Target, a universal stress protein from Gammaproteobacteria: MENYRHILLALDFSEHHPKVAERALDLAHKHEAKLSLIHVVENLPIGDTSYGPIVPFDLDLTEQMVESARQRLNQLAVSLQLPKENVYVEIGSPKAEIVRVAEENGVDLIVVGSHGRHGIALLLGSTAGSVIHHAKCDVLAVRLRADE

Starting nanobody: QVQLQESGGGLVQAGGSLRLSCTTSGFTLSDYNMSWFRQAPGEEREFVGAITQEGGDTIYADSVKGRFTISRDNAKNTFYLQMNSLKTEDTAVYYCAATRDEVIVLRGSGLIDYWGQGTQVTVSS

Backbone model:
Amino acid sequence: MENYRHILLALDFSEHHPKVAERALDLAHKHEAKLSLIHVVENLPIGDTSYGPIVPFDLDLTEQMVESARQRLNQLAVSLQLPKENVYVEIGSPKAEIVRVAEENGVDLIVVGSHGRHGIALLLGSTAGSVIHHAKCDVLAVRLRADE
Amino acid sequence: QVQLQESGGGLVQAGGSLRLSCTTSGFTLSDYNMSWFRQAPGEEREFVGAITQEGGDTIYADSVKGRFTISRDNAKNTFYLQMNSLKTEDTAVYYCAATRDEVIVLRGSGLIDYWGQGTQVTVSS
Repeated sequence: MENYRHILLALDFSEHHPKVAERALDLAHKHEAKLSLIHVVENLPIGDTSYGPIVPFDLDLTEQMVESARQRLNQLAVSLQLPKENVYVEIGSPKAEIVRVAEENGVDLIVVGSHGRHGIALLLGSTAGSVIHHAKCDVLAVRLRADE
Repeated sequence: QVQLQESGGGLVQAGGSLRLSCTTSGFTLSDYNMSWFRQAPGEEREFVGAITQEGGDTIYADSVKGRFTISRDNAKNTFYLQMNSLKTEDTAVYYCAATRDEVIVLRGSGLIDYWGQGTQVTVSS
């Protein structure tokens, strides 16, 4: 039986992310593993130029999205009794940033979150495929059963 | 006793097709997520694809998307992998795997509940 030592949960703040986080915490407890949380704020779309010249300086919007993500992730971390050092908010491509953070921090299990109303909605479709291909550690997707 | 048994492997020429079966016993197939993995000599087991216990959602590794199709027949307790447009790099031992709980294992073996014995697929040029 393999014991994980550091589990990284990737979150997208879907409607069911607290249940996904609870499942990841249960896994961490069973393995006596460290649990860390990551959310990746995707790059500001350059193509939002319908009102004139390209505005590459949506820095305020990006900062607001990062701050909102950090506040939400910190609140979740508090509810899970995780230290602030275990929270990562990154900017970029989810697949690239999740793999990078995992490698830099000795993560041996990546848990990708899902969202949707029925079963596993692997909304990280191409991201999940890329994480599988590029990660050097185990990867799983959390599946939520729909309430019936 | 839970058992998973793969069949349908063999030798096939590149560009050809092969269909693998995984017959299950000792558990209710609809209670599990089912996956295919493969392992070439000297390599780690690699995720190929999975299907949820409801049978509605499938996931495939990028290397097999568009060429491989996963399906299940709960009445026959059988789980399938249809492999088309086979390449020499598809040569491997193919394993079926079952996972209870609300997860699908995409990489690694640590949370797989049951493994099959494996069936050899060899793709010649």

The site centres on the target strand around Asp138 to Val142. The nanobody's CDR3 loop runs alongside it, making backbone hydrogen bonds to target Val139, Ala141 and Arg143, while binder Leu106 rests against target Ile132 and the strand's nonpolar side chains. Numbering is sequential along each chain and follows no antibody scheme. However plausible, the structures and binding effects described here are computed predictions, not measurements.

## Trial 1: p.Gly110Arg

The CDR3 mutation p.Gly110Arg is expected to enhance affinity over the starting nanobody. Glycine only grazes target Glu2, Tyr4 and Asp138. Arginine hydrogen-bonds to the Glu2 backbone, lies against Tyr4 and forms a salt bridge with Asp138, suggesting that a long cationic side chain suits this acidic patch. The variant becomes the working design.

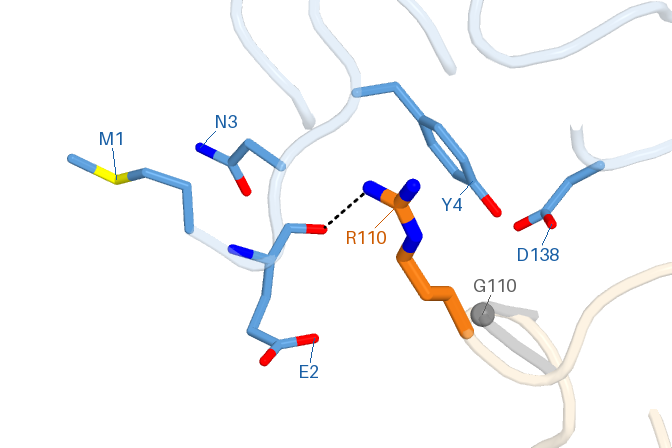
Binder p.Gly110Arg (old residue gray, new orange) beside target Glu2, Tyr4 and Asp138 (blue). These views use one predicted model apiece and draw its polar contacts as dashes; the discussion ignores those that don't recur across predictions.

## Trial 2: p.Ile104Arg

With p.Ile104Arg in CDR3, the nanobody is far less likely to bind, by the model. Isoleucine touches target Ile120 and pairs its backbone with target Ala141. The variant cannot be placed reliably, so its contacts are unknown, but a long, charged side chain may fit this nonpolar spot poorly. Ile104 stays.

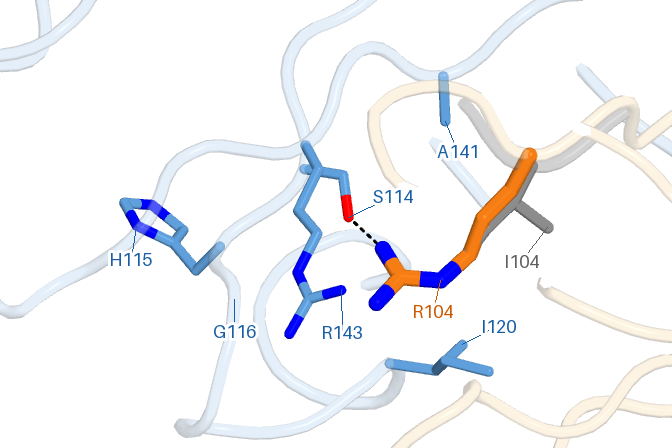
Binder p.Ile104Arg with target Ile120, Ala141 and Arg143.

## Trial 3: p.Leu111Thr

Reduced affinity is expected from p.Leu111Thr, also in CDR3. Both side chains contact target Tyr4 and Leu140, but the shorter, more polar threonine probably covers them less well. Binder Glu102 also loses contact with target Arg145. The working design keeps leucine.

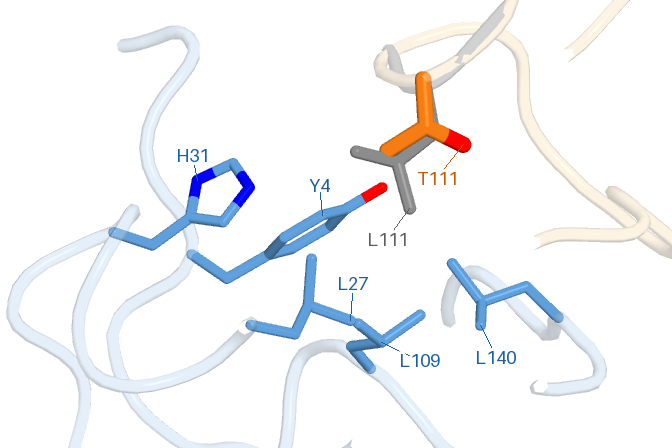
Binder p.Leu111Thr near target Tyr4, Leu27 and Leu140.

## Trial 4: p.Asp57Lys

In CDR2, p.Asp57Lys is expected to leave affinity essentially unchanged. Aspartate forms a salt bridge with target Arg143, whereas lysine finds no lasting partner. That bridge therefore appears to contribute little. The mutation is not adopted.

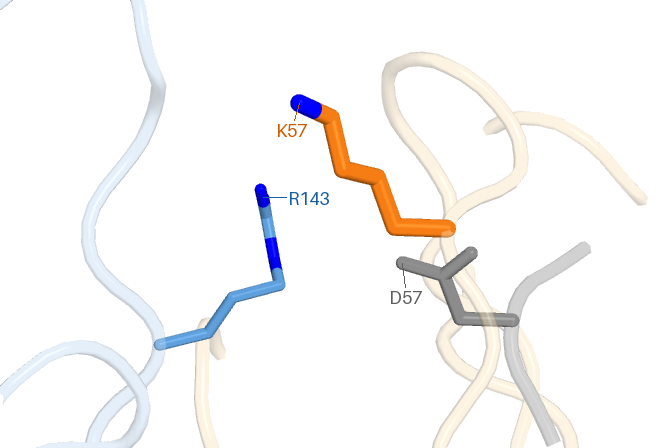
Binder p.Asp57Lys and target Arg143.

## Trial 5: p.Arg107Trp

The CDR3 mutation p.Arg107Trp is expected to reduce affinity sharply. Tryptophan preserves contact with target Asp138 and Val139, including the backbone pairing, but loses arginine's hydrogen bonds to the target backbone at Ile132, Ala135 and Cys137. A rigid indole presumably cannot reach those carbonyls. Binder Glu102 also loses contact with target Arg145. Tryptophan is set aside.

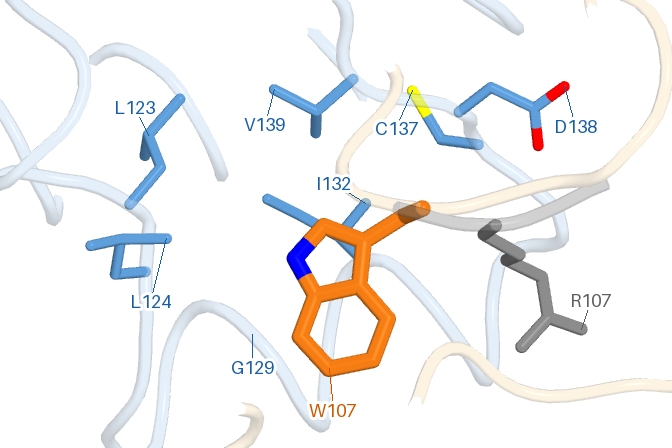
Binder p.Arg107Trp with target Ile132, Cys137, Asp138 and Val139.

## Trial 6: p.Thr52Leu + p.Glu54Phe + p.Val105Leu

Together, p.Thr52Leu + p.Glu54Phe + p.Val105Leu make binding much less likely, by the model. In the working design, CDR2 Glu54 forms a salt bridge with target Arg145, CDR2 Thr52 brushes target Arg143, and CDR3 Val105 skims target Val139 and Leu140. Phenylalanine cannot supply that bridge, but the variant has no dependable modelled position and no single mutation can be blamed. None is kept.

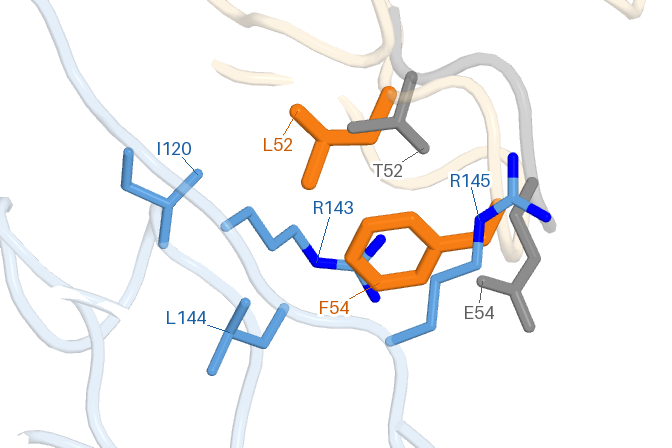
Binder p.Thr52Leu + p.Glu54Phe, overlaid on the earlier design's pose, with target Ile120, Arg143 and Arg145.

## Trial 7: p.Arg107Lys

The charge-preserving p.Arg107Lys is expected to enhance affinity. Lysine retains the hydrogen bonds to the target backbone at Ile132 and Ala135 and the contacts with target Asp138 and Val139, giving up the bond to Cys137. Its flexible, amine-tipped chain suits backbone carbonyls, although the contacts do not explain its advantage over arginine. Lys107 joins Arg110 in the working design.

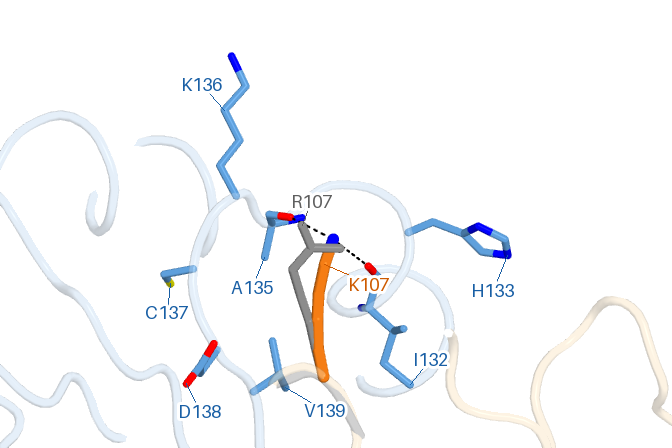
Binder p.Arg107Lys beside target Ile132, Ala135 and Cys137.

## Trial 8: p.Glu102Asp

After p.Glu102Asp in CDR3, binding is about as likely as before, by the model. Aspartate keeps the salt bridge with target Arg23 and the backbone bond with target Arg143. It adds a bridge to target Arg145 but sits near the like-charged target Glu148, and these effects may cancel. The working design is unchanged.

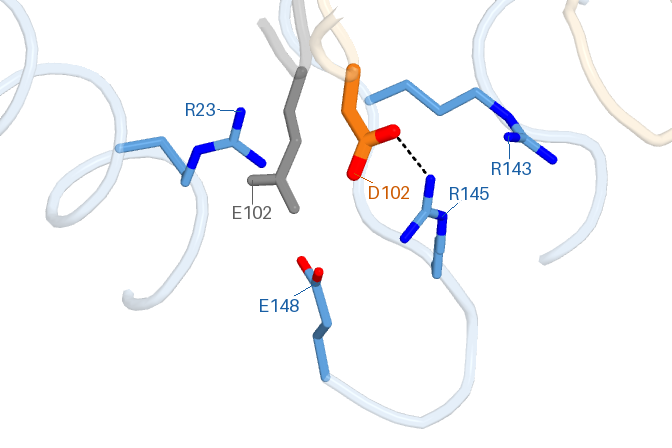
Binder p.Glu102Asp among target Arg23, Arg143, Arg145 and Glu148.

## Trial 9: p.Val103Gln + p.Arg110Leu + p.Leu111Asn

The CDR3 combination p.Val103Gln + p.Arg110Leu + p.Leu111Asn is expected to reduce affinity. Gln103 touches target Leu140 as valine does. Leu110 lies along target Glu2, Asn3 and Tyr4 but forfeits the salt bridge with Asp138. Asn111 makes only glancing contacts where leucine fits against target Tyr4, Leu27 and Leu140. Either loss could matter, and the set is dropped.

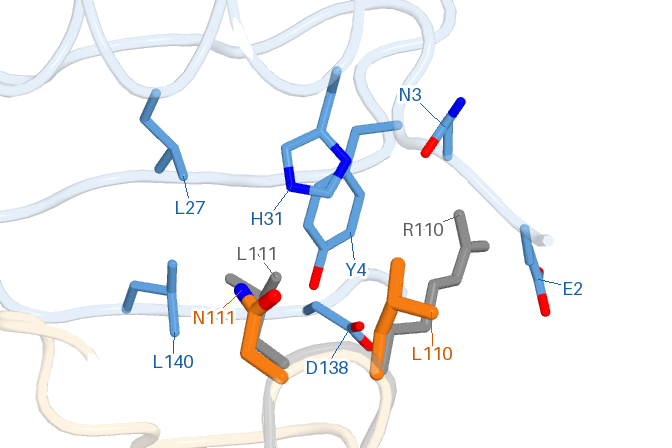
Binder p.Arg110Leu + p.Leu111Asn with target Tyr4, Leu27, Asp138 and Leu140.

## Trial 10: p.Asp101Pro + p.Ile104Gln + p.Leu111Val

A nanobody carrying p.Asp101Pro + p.Ile104Gln + p.Leu111Val in CDR3 is far less likely to bind, by the model. Position 101 remains peripheral, and Gln104 keeps the backbone bond with target Ala141. Both Gln104 and binder Thr52 gain contact with target Ile120. However, binder Val111 falls short of target Leu27, and binder Glu102 loses its bridge to target Arg23. Proline might also strain the loop, but these effects cannot be separated. All three mutations are discarded.

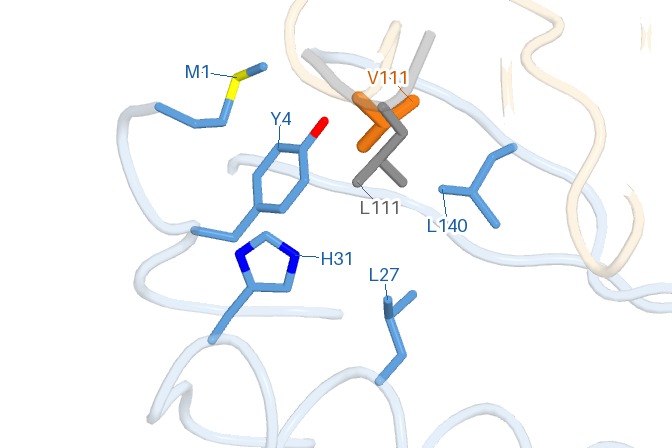
Binder p.Leu111Val near target Tyr4, Leu27 and Leu140.

## Trial 11: p.Leu111Asp

Introducing p.Leu111Asp is expected to reduce affinity. Aspartate trades leucine's packing against target Tyr4, Leu27 and Leu140 for a salt bridge with target Lys30. The ion pair apparently cannot repay the lost hydrophobic contact, and Leu111 is retained.

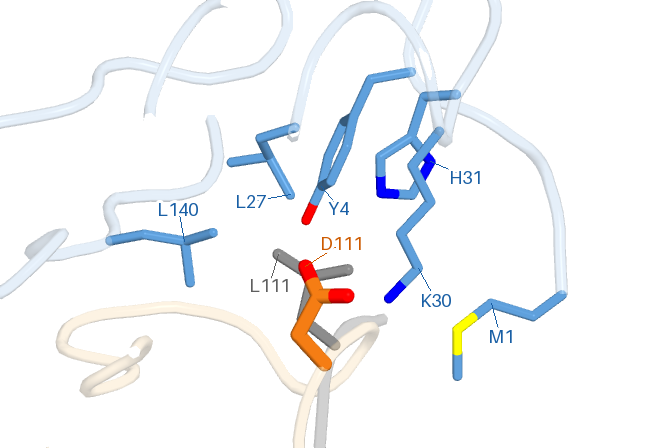
Binder p.Leu111Asp with target Tyr4, Leu27, Lys30 and Leu140.

## Trial 12: p.Gly108Ala

Adding a methyl group to CDR3 through p.Gly108Ala makes binding much less likely, by the model. Both residues merely brush target Asp138, so the contacts offer no explanation. The loop may need a backbone conformation that glycine adopts more readily. Gly108 stays.

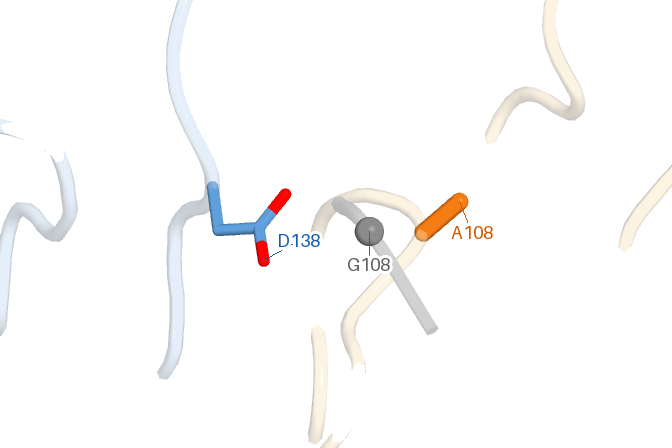
Binder p.Gly108Ala beside target Asp138.

## Trial 13: p.Lys107Asn

The mutation p.Lys107Asn is expected to reduce affinity greatly. Asparagine still pairs with target Val139 and gains a hydrogen bond to the target Cys137 backbone, but loses the bonds to target Ile132 and Ala135 and the contact with Asp138. Tryptophan lacks the same bonds, which suggests that this position needs a long, cationic donor. Lysine is kept.

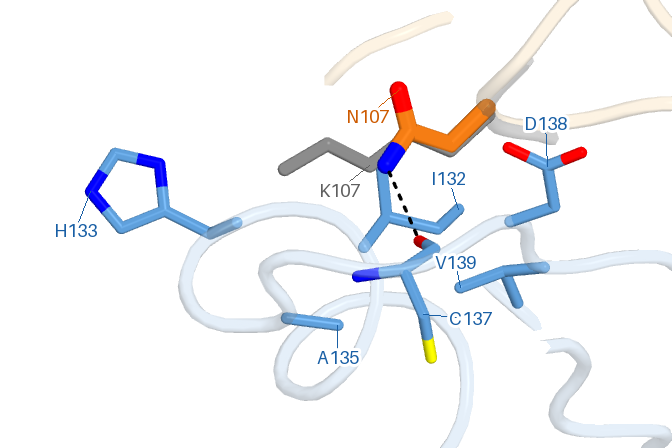
Binder p.Lys107Asn with target Ile132, Ala135, Cys137 and Val139.

## Trial 14: p.Asp101Ser + p.Glu102Asp + p.Val103Phe

Combined in CDR3, p.Asp101Ser + p.Glu102Asp + p.Val103Phe are expected to enhance affinity. Where valine meets only target Leu140, Phe103 also reaches target Arg23, Leu27, Val111 and Val142. Asp102 bridges to target Arg145 instead of Arg23, and Ser101 gives up a faint contact with target Lys30. Elsewhere, binder Val105 settles against target Leu140, and binder Arg110 gains a bridge to target Asp108. The ring plausibly fills a largely hydrophobic pocket, although no variant tests it alone. All three mutations enter the working design.

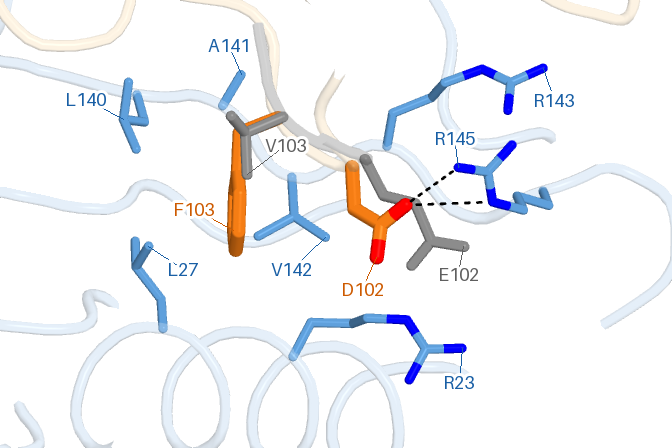
Binder p.Glu102Asp + p.Val103Phe with target Arg23, Leu27, Leu140, Val142 and Arg145.

## Trial 15: p.Arg110Phe

With p.Arg110Phe, little change in affinity is expected. Arginine contacts target Met1 and Tyr4 and forms salt bridges with target Asp108 and Asp138. Phenylalanine instead lies against target Glu2, Asn3, Tyr4 and His31, and this aromatic packing may offset the lost bridges. Arg110 remains.

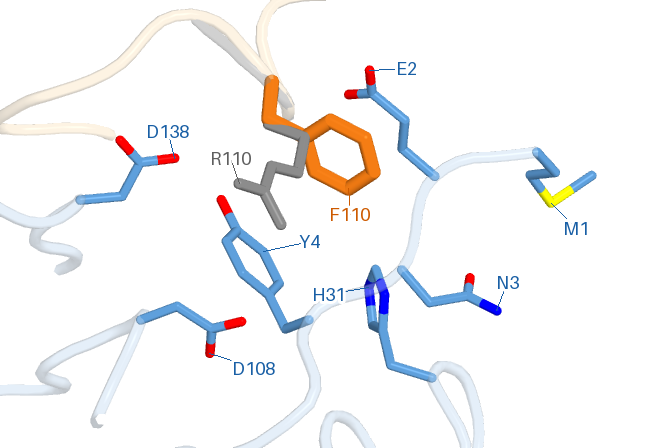
Binder p.Arg110Phe among target Tyr4, His31, Asp108 and Asp138.

## Overall design and target preferences

The best-ranked design carries p.Asp101Ser + p.Glu102Asp + p.Val103Phe + p.Arg107Lys + p.Gly110Arg. By the model, it is far more likely to bind than the starting nanobody, and its interface is predicted with confidence.

Its sequence: QVQLQESGGGLVQAGGSLRLSCTTSGFTLSDYNMSWFRQAPGEEREFVGAITQEGGDTIYADSVKGRFTISRDNAKNTFYLQMNSLKTEDTAVYYCAATRSDFIVLKGSRLIDYWGQGTQVTVSS

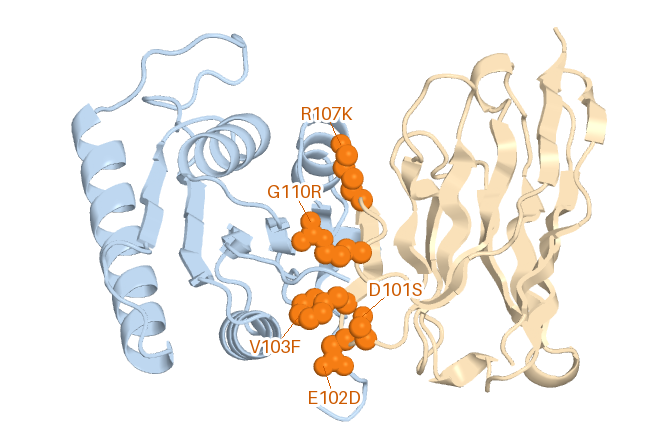
The whole final complex, with the target pale blue, the binder pale orange and side chains that differ from the start as orange spheres.

The predictions favor a CDR3 that pairs its backbone with target Val139, Ala141 and Arg143 and covers the neighboring surface with hydrophobic side chains. On the binder, these are Ile104, Leu111, Leu106 (never varied) and Phe103 (tested only in combination). Binder position 107 fares best with lysine, followed by arginine, both of which reach the target backbone at Ile132 and Ala135. Arginine and phenylalanine serve similarly at 110, either acidic residue suits 102, and glycine is preferred to alanine at 108.

The predictions argue against arginine at binder position 104, tryptophan or asparagine at 107, and small polar or acidic residues at 111. They also discourage giving up the hydrophobic cover of target Tyr4, Leu27 and Leu140 for a salt bridge.